# A minibinder on the strands of a DUF3785 protein

The surface this binder covers is built mostly from β-strands, with loops and helical segments at its edges. It belongs to a DUF3785 domain-containing protein from Clostridia, and it mixes hydrophobic side chains with polar and charged ones. The 83-residue binder meets it with helix 2, helix 3 and the loop between them. None of these designs has been made or tested; all structures and binding effects are predictions.

Target: MKEIFKIKDLIFYKEEFLDDINEFEDIFPIIKEFSDNLSYEKINVASLNECCEKTKENYFIEIQGYINKDDDFITKQELEQMSVAFDRRELDLFVIRIYKCTECNKWIIDILE

Starting binder: MTLREKLEKFAEGESDSARDFVRKLRELIAFNFIPAEEEGREALEELLKELKDIEFNIDFDGGFEEIKRRVVERVKRFLEENQ

Here is the predicted structure of the unmutated complex.
Amino acid sequence: MKEIFKIKDLIFYKEEFLDDINEFEDIFPIIKEFSDNLSYEKINVASLNECCEKTKENYFIEIQGYINKDDDFITKQELEQMSVAFDRRELDLFVIRIYKCTECNKWIIDILE
Amino acid sequence: MTLREKLEKFAEGESDSARDFVRKLRELIAFNFIPAEEEGREALEELLKELKDIEFNIDFDGGFEEIKRRVVERVKRFLEENQ
């Protein structure tokens, strides 16, 4: 299987992604840029994961941030560390959430904007 | 503290304008709400789109306090329906 990115001990393979890979081609570079500093937590969702119907448990990763007028991604942490007042009107909310089933390893990306 | 409690505390805080209030409210929900199921994800996307539309098209018929009340009430209903 082809690895797209890795977070800690989790490997995210192209063949295990449950959505159209081509629709996320601009998102993967963002995740790769931060992958060495990302971690995951285990969470339970309300219903059994549709991929296998065996568990409610997922590995969960989140990158909270914004897209600026030049389509650059800025994390919430980076923005908070800036000492100069930033024009918040030029930033659009952009949150990347990754869920990976702990049983079957299928995974998705959910974008909040 | 719960997201409901965070919302109540946020609503009591200071804000520079109605637009700033709505923007920060949108951030509060997006950063702190994790949907339990697919319907909750769709409802969250719909809420955020609605708040974004309010943020960028603020036409101040009722002023800051009216906008504040309207958007806080909308988010409270969302939380009641999607917990």

Each step makes one swap in the working design, the best variant so far. Target residues are marked as such, and all others belong to the binder.

## Helix 2

Step 1. F31 rests against target Q64, Y66, K76, L93 and V95, and its backbone hydrogen-bonds to target Q64. Does F31S weaken the interaction between binder and target?

Prediction: Yes, it weakens it greatly. The variant has no reliable bound arrangement. Serine is probably too small and polar to replace a ring that touches so much of the target.

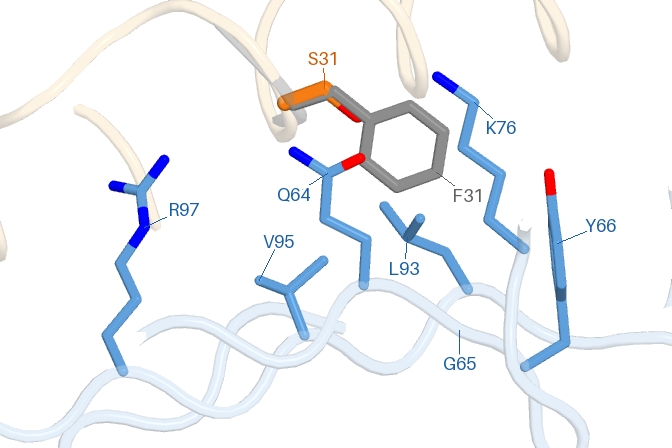
F31S laid onto the working design's pose near target Q64, Y66 and V95, with the old side chain gray, the new one orange and target residues blue. These views use one predicted model apiece and draw its polar contacts as dashes; the text follows the consensus of the predictions, so the two can differ.

Step 2. A30 touches target L93, and its backbone hydrogen-bonds to target R97. Is the A30W variant a stronger binder?

Prediction: No, it is much weaker, and its placement is uncertain. Tryptophan likely cannot fit where the helix runs this close to the target.

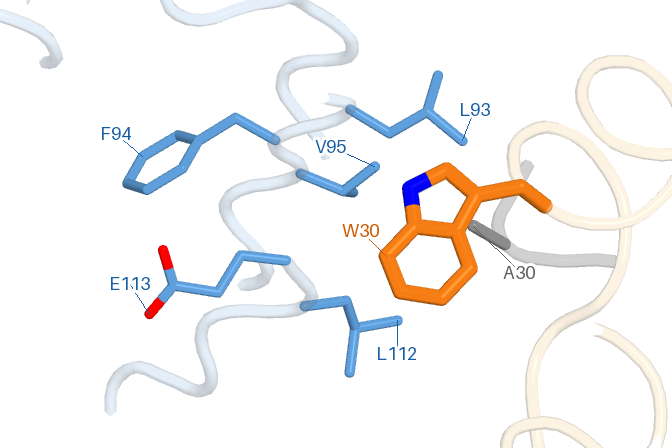
A30W beside target L93, V95 and L112.

Step 3. The ring of F31 covers target L93 and V95 and adjoins target K76. Does F31R strengthen or weaken the complex?

Prediction: It weakens it severely, leaving no dependable pose. Arginine has bulk, but it would presumably bring positive charge against hydrophobic groups and a lysine.

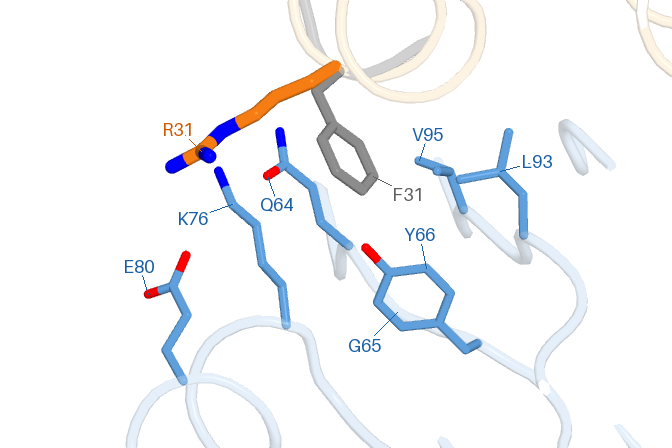
F31R overlaid on the working design's pose, near target K76, L93 and V95.

Step 4. F31 also lies against the polar target Q64. How would F31Q change engagement with the target?

Prediction: It weakens engagement sharply, and no clear binding mode emerges. An amide could form hydrogen bonds, but apparently cannot replace the ring's nonpolar surface.

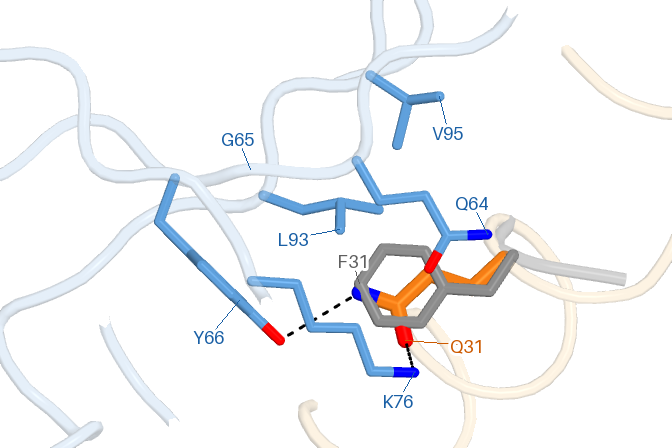
F31Q beside target Q64, Y66 and V95.

Step 5. The neighbors of F31 include target Y66 and V95. Is binding diminished in the F31T variant?

Prediction: Yes, greatly, with no trustworthy pose. Threonine has one more methyl group than serine, but probably still leaves most of the ring's space empty.

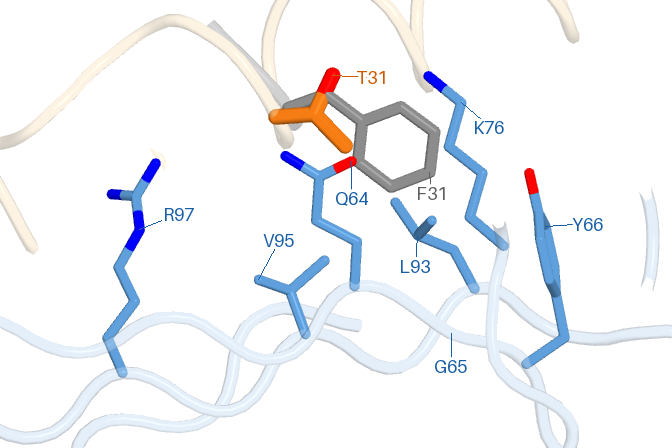
F31T beside target Y66, L93 and V95.

Step 6. E27 leans on and hydrogen-bonds to target Y66, and forms a salt bridge with target R88. Does E27Y weaken the interaction?

Prediction: Yes, by a wide margin, and the binder's position becomes uncertain. Neutral tyrosine cannot keep the salt bridge, and its ring may crowd the site.

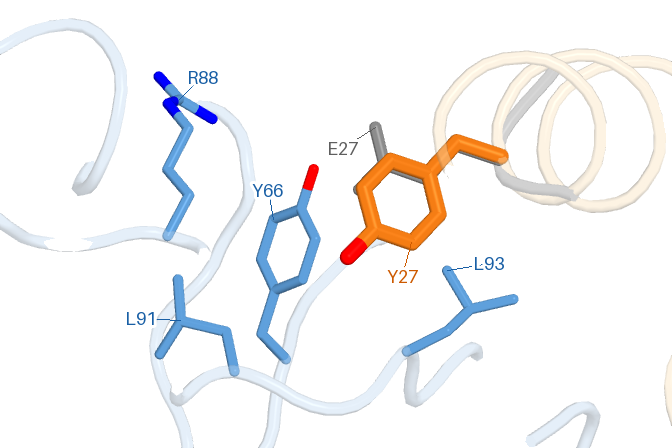
E27Y beside target Y66 and R88.

Step 7. R26 only grazes target L93 and E113. Is the R26F variant a stronger binder?

Prediction: No, it is far weaker and cannot be placed reliably. Such light contacts do not explain the loss, although arginine's attraction to nearby acidic groups may matter.

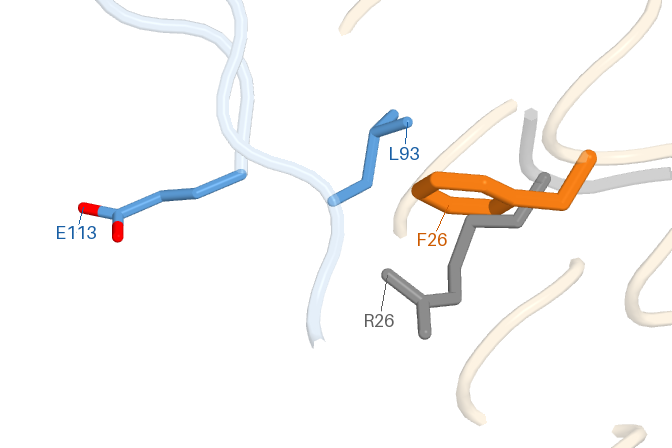
R26F beside target L93 and E113.

## The beginning of helix 3

Step 8. R41 forms a salt bridge with target D110. Does R41D strengthen or weaken the complex?

Prediction: It weakens it drastically, with no convincing bound structure. Aspartate likely turns attraction into repulsion. The starting binder remains the working design.

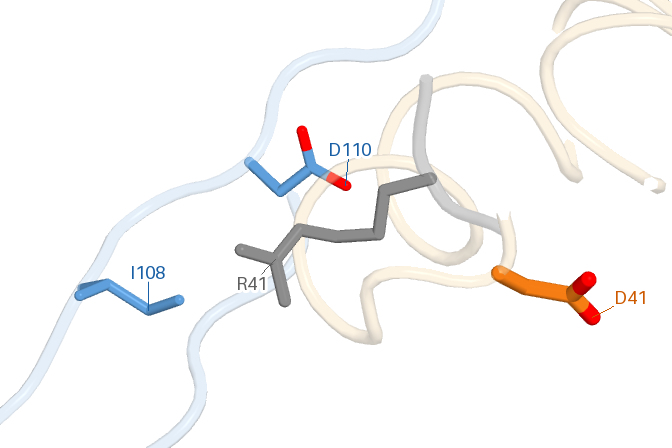
R41D overlaid on the working design's pose, near target I108 and D110.

Step 9. E38 makes no lasting contact with the target. How would E38R change engagement?

Prediction: It strengthens engagement. R38 forms a salt bridge with target E50, and elsewhere A30 comes to rest on target L112. A long, positive side chain seems to suit this acidic edge better than glutamate does. E38R joins the working design.

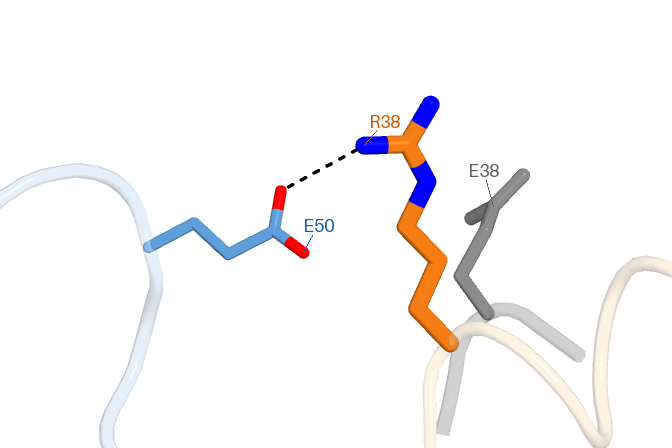
E38R beside target E50.

## Helix 2 and the adjoining loop

Step 10. R23 lies against target R88, putting two positive charges together. Is binding diminished in the R23F variant?

Prediction: No, it is enhanced. F23 settles against target Y66 and D92. Both R26 and K52 gain salt bridges to target D92, and R26 also contacts target L93. Relief of repulsion and new aromatic packing probably both help. R23F is kept.

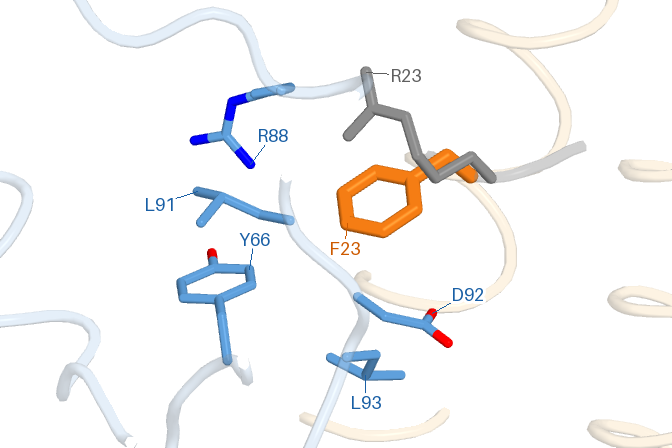
R23F beside target Y66, R88 and D92.

Step 11. F33, in the loop, hydrogen-bonds to target R97 through its backbone. Does F33L weaken the interaction?

Prediction: Yes, greatly. L33 keeps that bond, and R41 regains a salt bridge to target D110 that has lapsed in the working design. However, A30 loses its backbone bond to target R97, and R26 leaves target L93. The phenylalanine may support the shape of the junction between helix and loop.

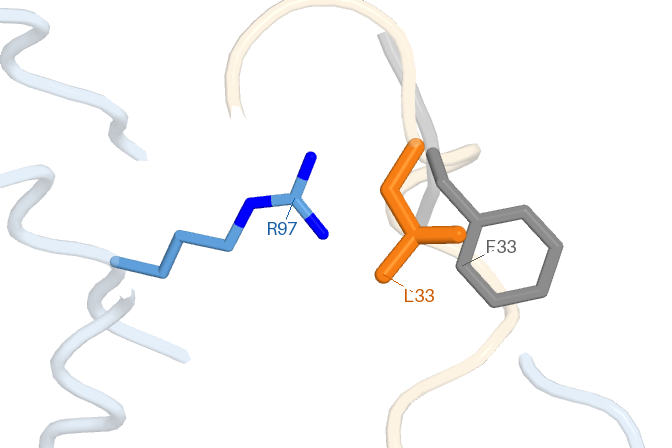
F33L beside target R97.

Step 12. F31 now touches target Q64, K76, L93 and V95, with its backbone bond intact. Is the F31L variant a stronger binder?

Prediction: No, it is weaker. L31 retains only the packing against target Q64. R26 and A30 both lose target L93, though R41 pairs with target D110. Leucine's hydrophobicity may preserve a defined pose, but it seems to lack the ring's reach.

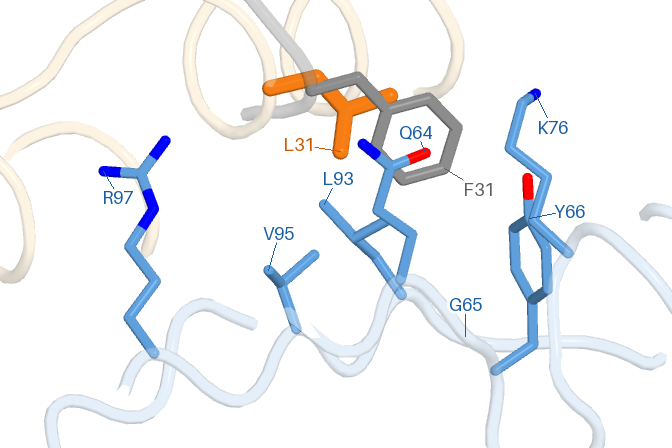
F31L beside target Q64, K76, L93 and V95.

Step 13. The only steady link from F33 to the target is its backbone bond to target R97. Does F33W strengthen or weaken the complex?

Prediction: It weakens it sharply. The bond survives and R41 pairs with target D110, but R26 loses target L93 and A30 loses target L112. Since both leucine and tryptophan fare badly, phenylalanine's particular shape may position its neighbors. F33 stays.

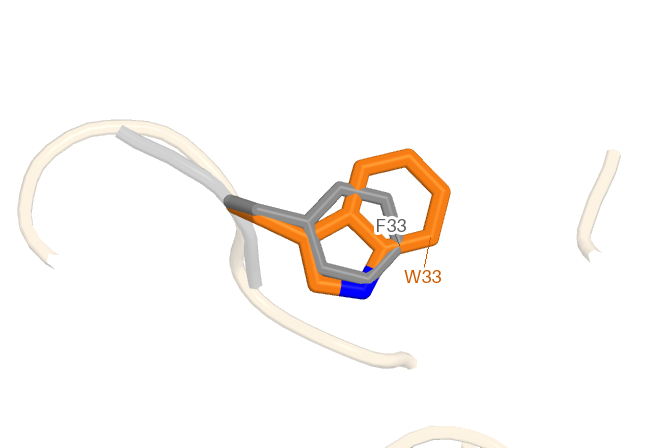
F33W, with no target residue near enough to be drawn.

## Helix 3 and the loop before it

Step 14. E45 sits close to target D110, which is also negative. How would E45K change engagement?

Prediction: It strengthens engagement. K45 forms a salt bridge with target D110, so the likely gain is attraction in place of repulsion. R26 loses target L93 here too, suggesting that this loss alone does not explain the preceding setbacks. E45K is carried forward.

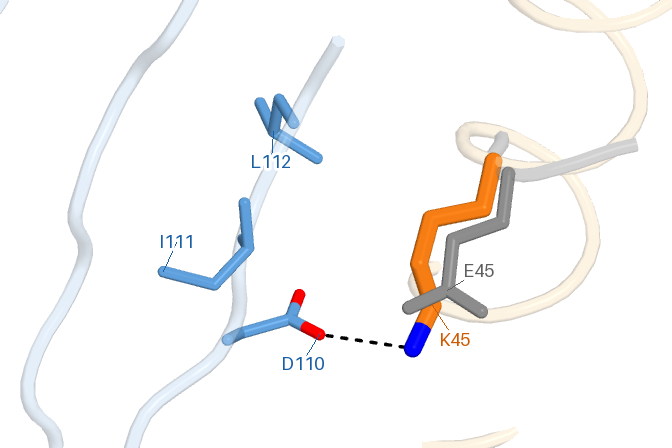
E45K beside target D110, I111 and L112.

Step 15. L48 rests on target L112. Is binding diminished in the L48Y variant?

Prediction: Yes, severely. Y48 reaches target L93, L112 and E113, and R26, P35 and R41 gain packing. Yet F23 loses target D92, A30 loses target L93, and R26 loses a hydrogen bond to the backbone of target E113. The larger ring may displace helix 2, at a cost its added contacts cannot repay.

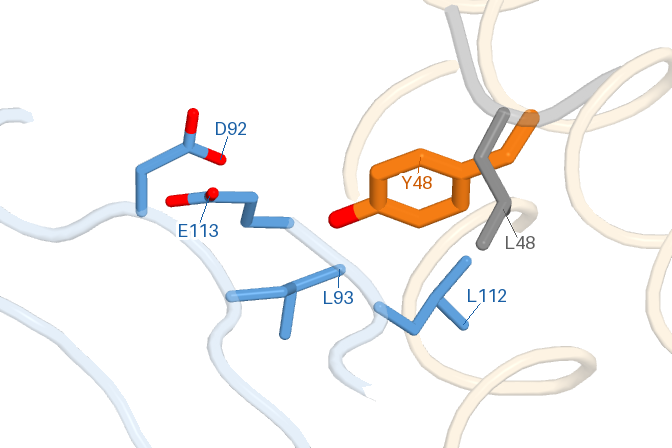
L48Y beside target L93, L112 and E113.

Step 16. E37, in the loop, touches target A46 and hydrogen-bonds to target S47. Does E37N weaken the interaction?

Prediction: No, the interaction tightens. N37 merely brushes target S47 and E50. A36 trades its backbone bond with target A46 for packing, and R41 settles against target I108 and D110. Meanwhile, A30 loses target L93 and F31 loses its backbone bond to target Q64. These contacts give no clear explanation, but removing negative charge near target E50 may help. E37N enters the working design.

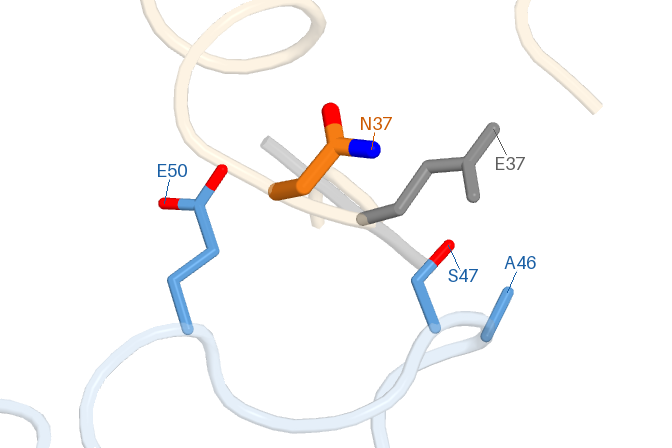
E37N beside target A46, S47 and E50.

Step 17. I34, also in the loop, lies against target F60. Is the I34K variant a stronger binder?

Prediction: No, it is weaker. K34 still touches target F60, E27 and A30 gain contact with target L93, and F31 recovers its backbone bond, while A36 loses target A46. Lysine's carbon chain can pack here, but its charge may be poorly accommodated near target F60 and R97.

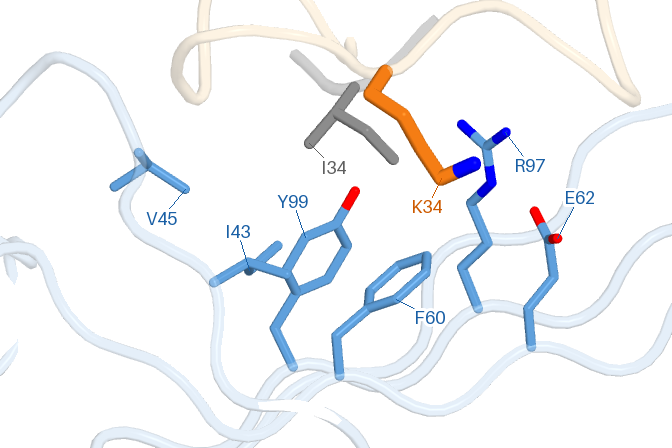
I34K beside target V45, F60, R97 and Y99.

Step 18. R41 now lies along target I108 and D110. Does R41H strengthen or weaken the complex?

Prediction: It weakens it. H41 touches target Y99 and D110 and hydrogen-bonds to the latter, but gives up target I108. Shorter and mostly neutral, histidine probably matches this acidic region less well.

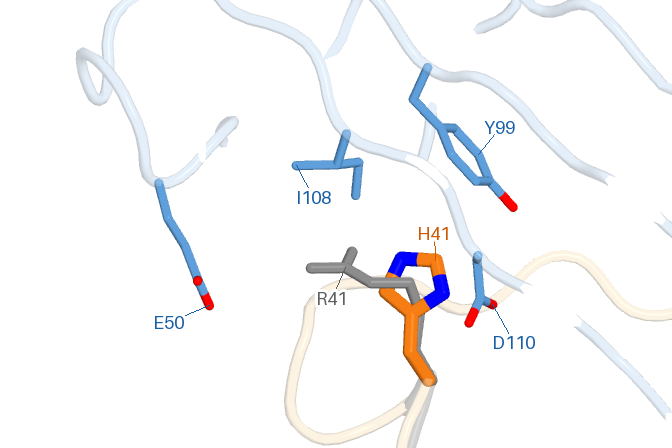
R41H beside target Y99, I108 and D110.

Step 19. F56, farther along helix 3, makes only glancing contact with target D92. How would F56K change engagement?

Prediction: It leaves engagement essentially unchanged. K56 likewise just skims target D92, apparently too peripheral to form a steady salt bridge. The swap is not kept.

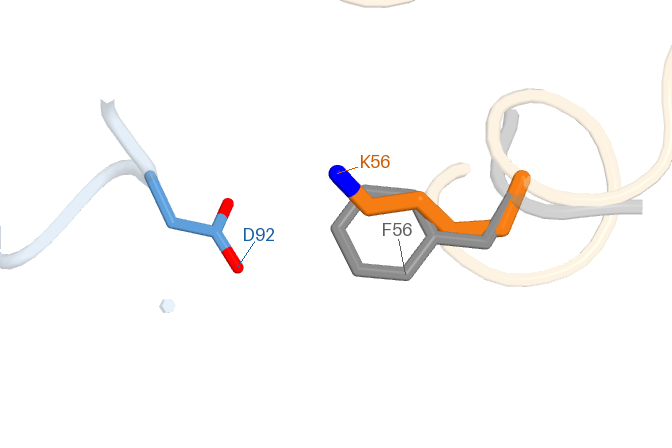
F56K beside target D92.

## The whole interface

The best design combines R23F, E37N, E38R and E45K. It is predicted to bind far better than the starting binder, with a confidently modelled interface.

Final binder: MTLREKLEKFAEGESDSARDFVFKLRELIAFNFIPANREGREALKELLKELKDIEFNIDFDGGFEEIKRRVVERVKRFLEENQ

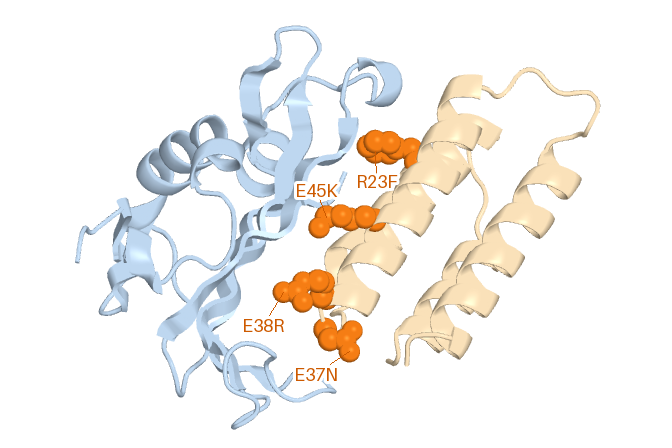
The final complex, with the target pale blue, the binder pale orange and side chains that differ from the start as orange spheres.

The predictions favor a closely fitted hydrophobic center. Phenylalanine at 31 covers target L93 and V95 and outperforms every replacement tried. A small A30 and an aliphatic L48 join L44 around target L112, while hydrophobic I34 meets target F60 and aromatic F23 meets target Y66. The backbones of A30 and F33 hold target R97, and phenylalanine is preferred at 33 even without a steady side-chain contact to the target.

Around that center, they favor complementary charge: E27 for target R88, R26 and K52 for target D92, and R41 and K45 near target D110. Near target E50, neutral N37 and positive R38 are preferred, although the R38 salt bridge is not a steady feature of the final model.

They disfavor like charges facing each other, large rings at 30 or 48, small or polar side chains at 31, lysine at 34, and aromatic replacements for the charged residues at 26 and 27.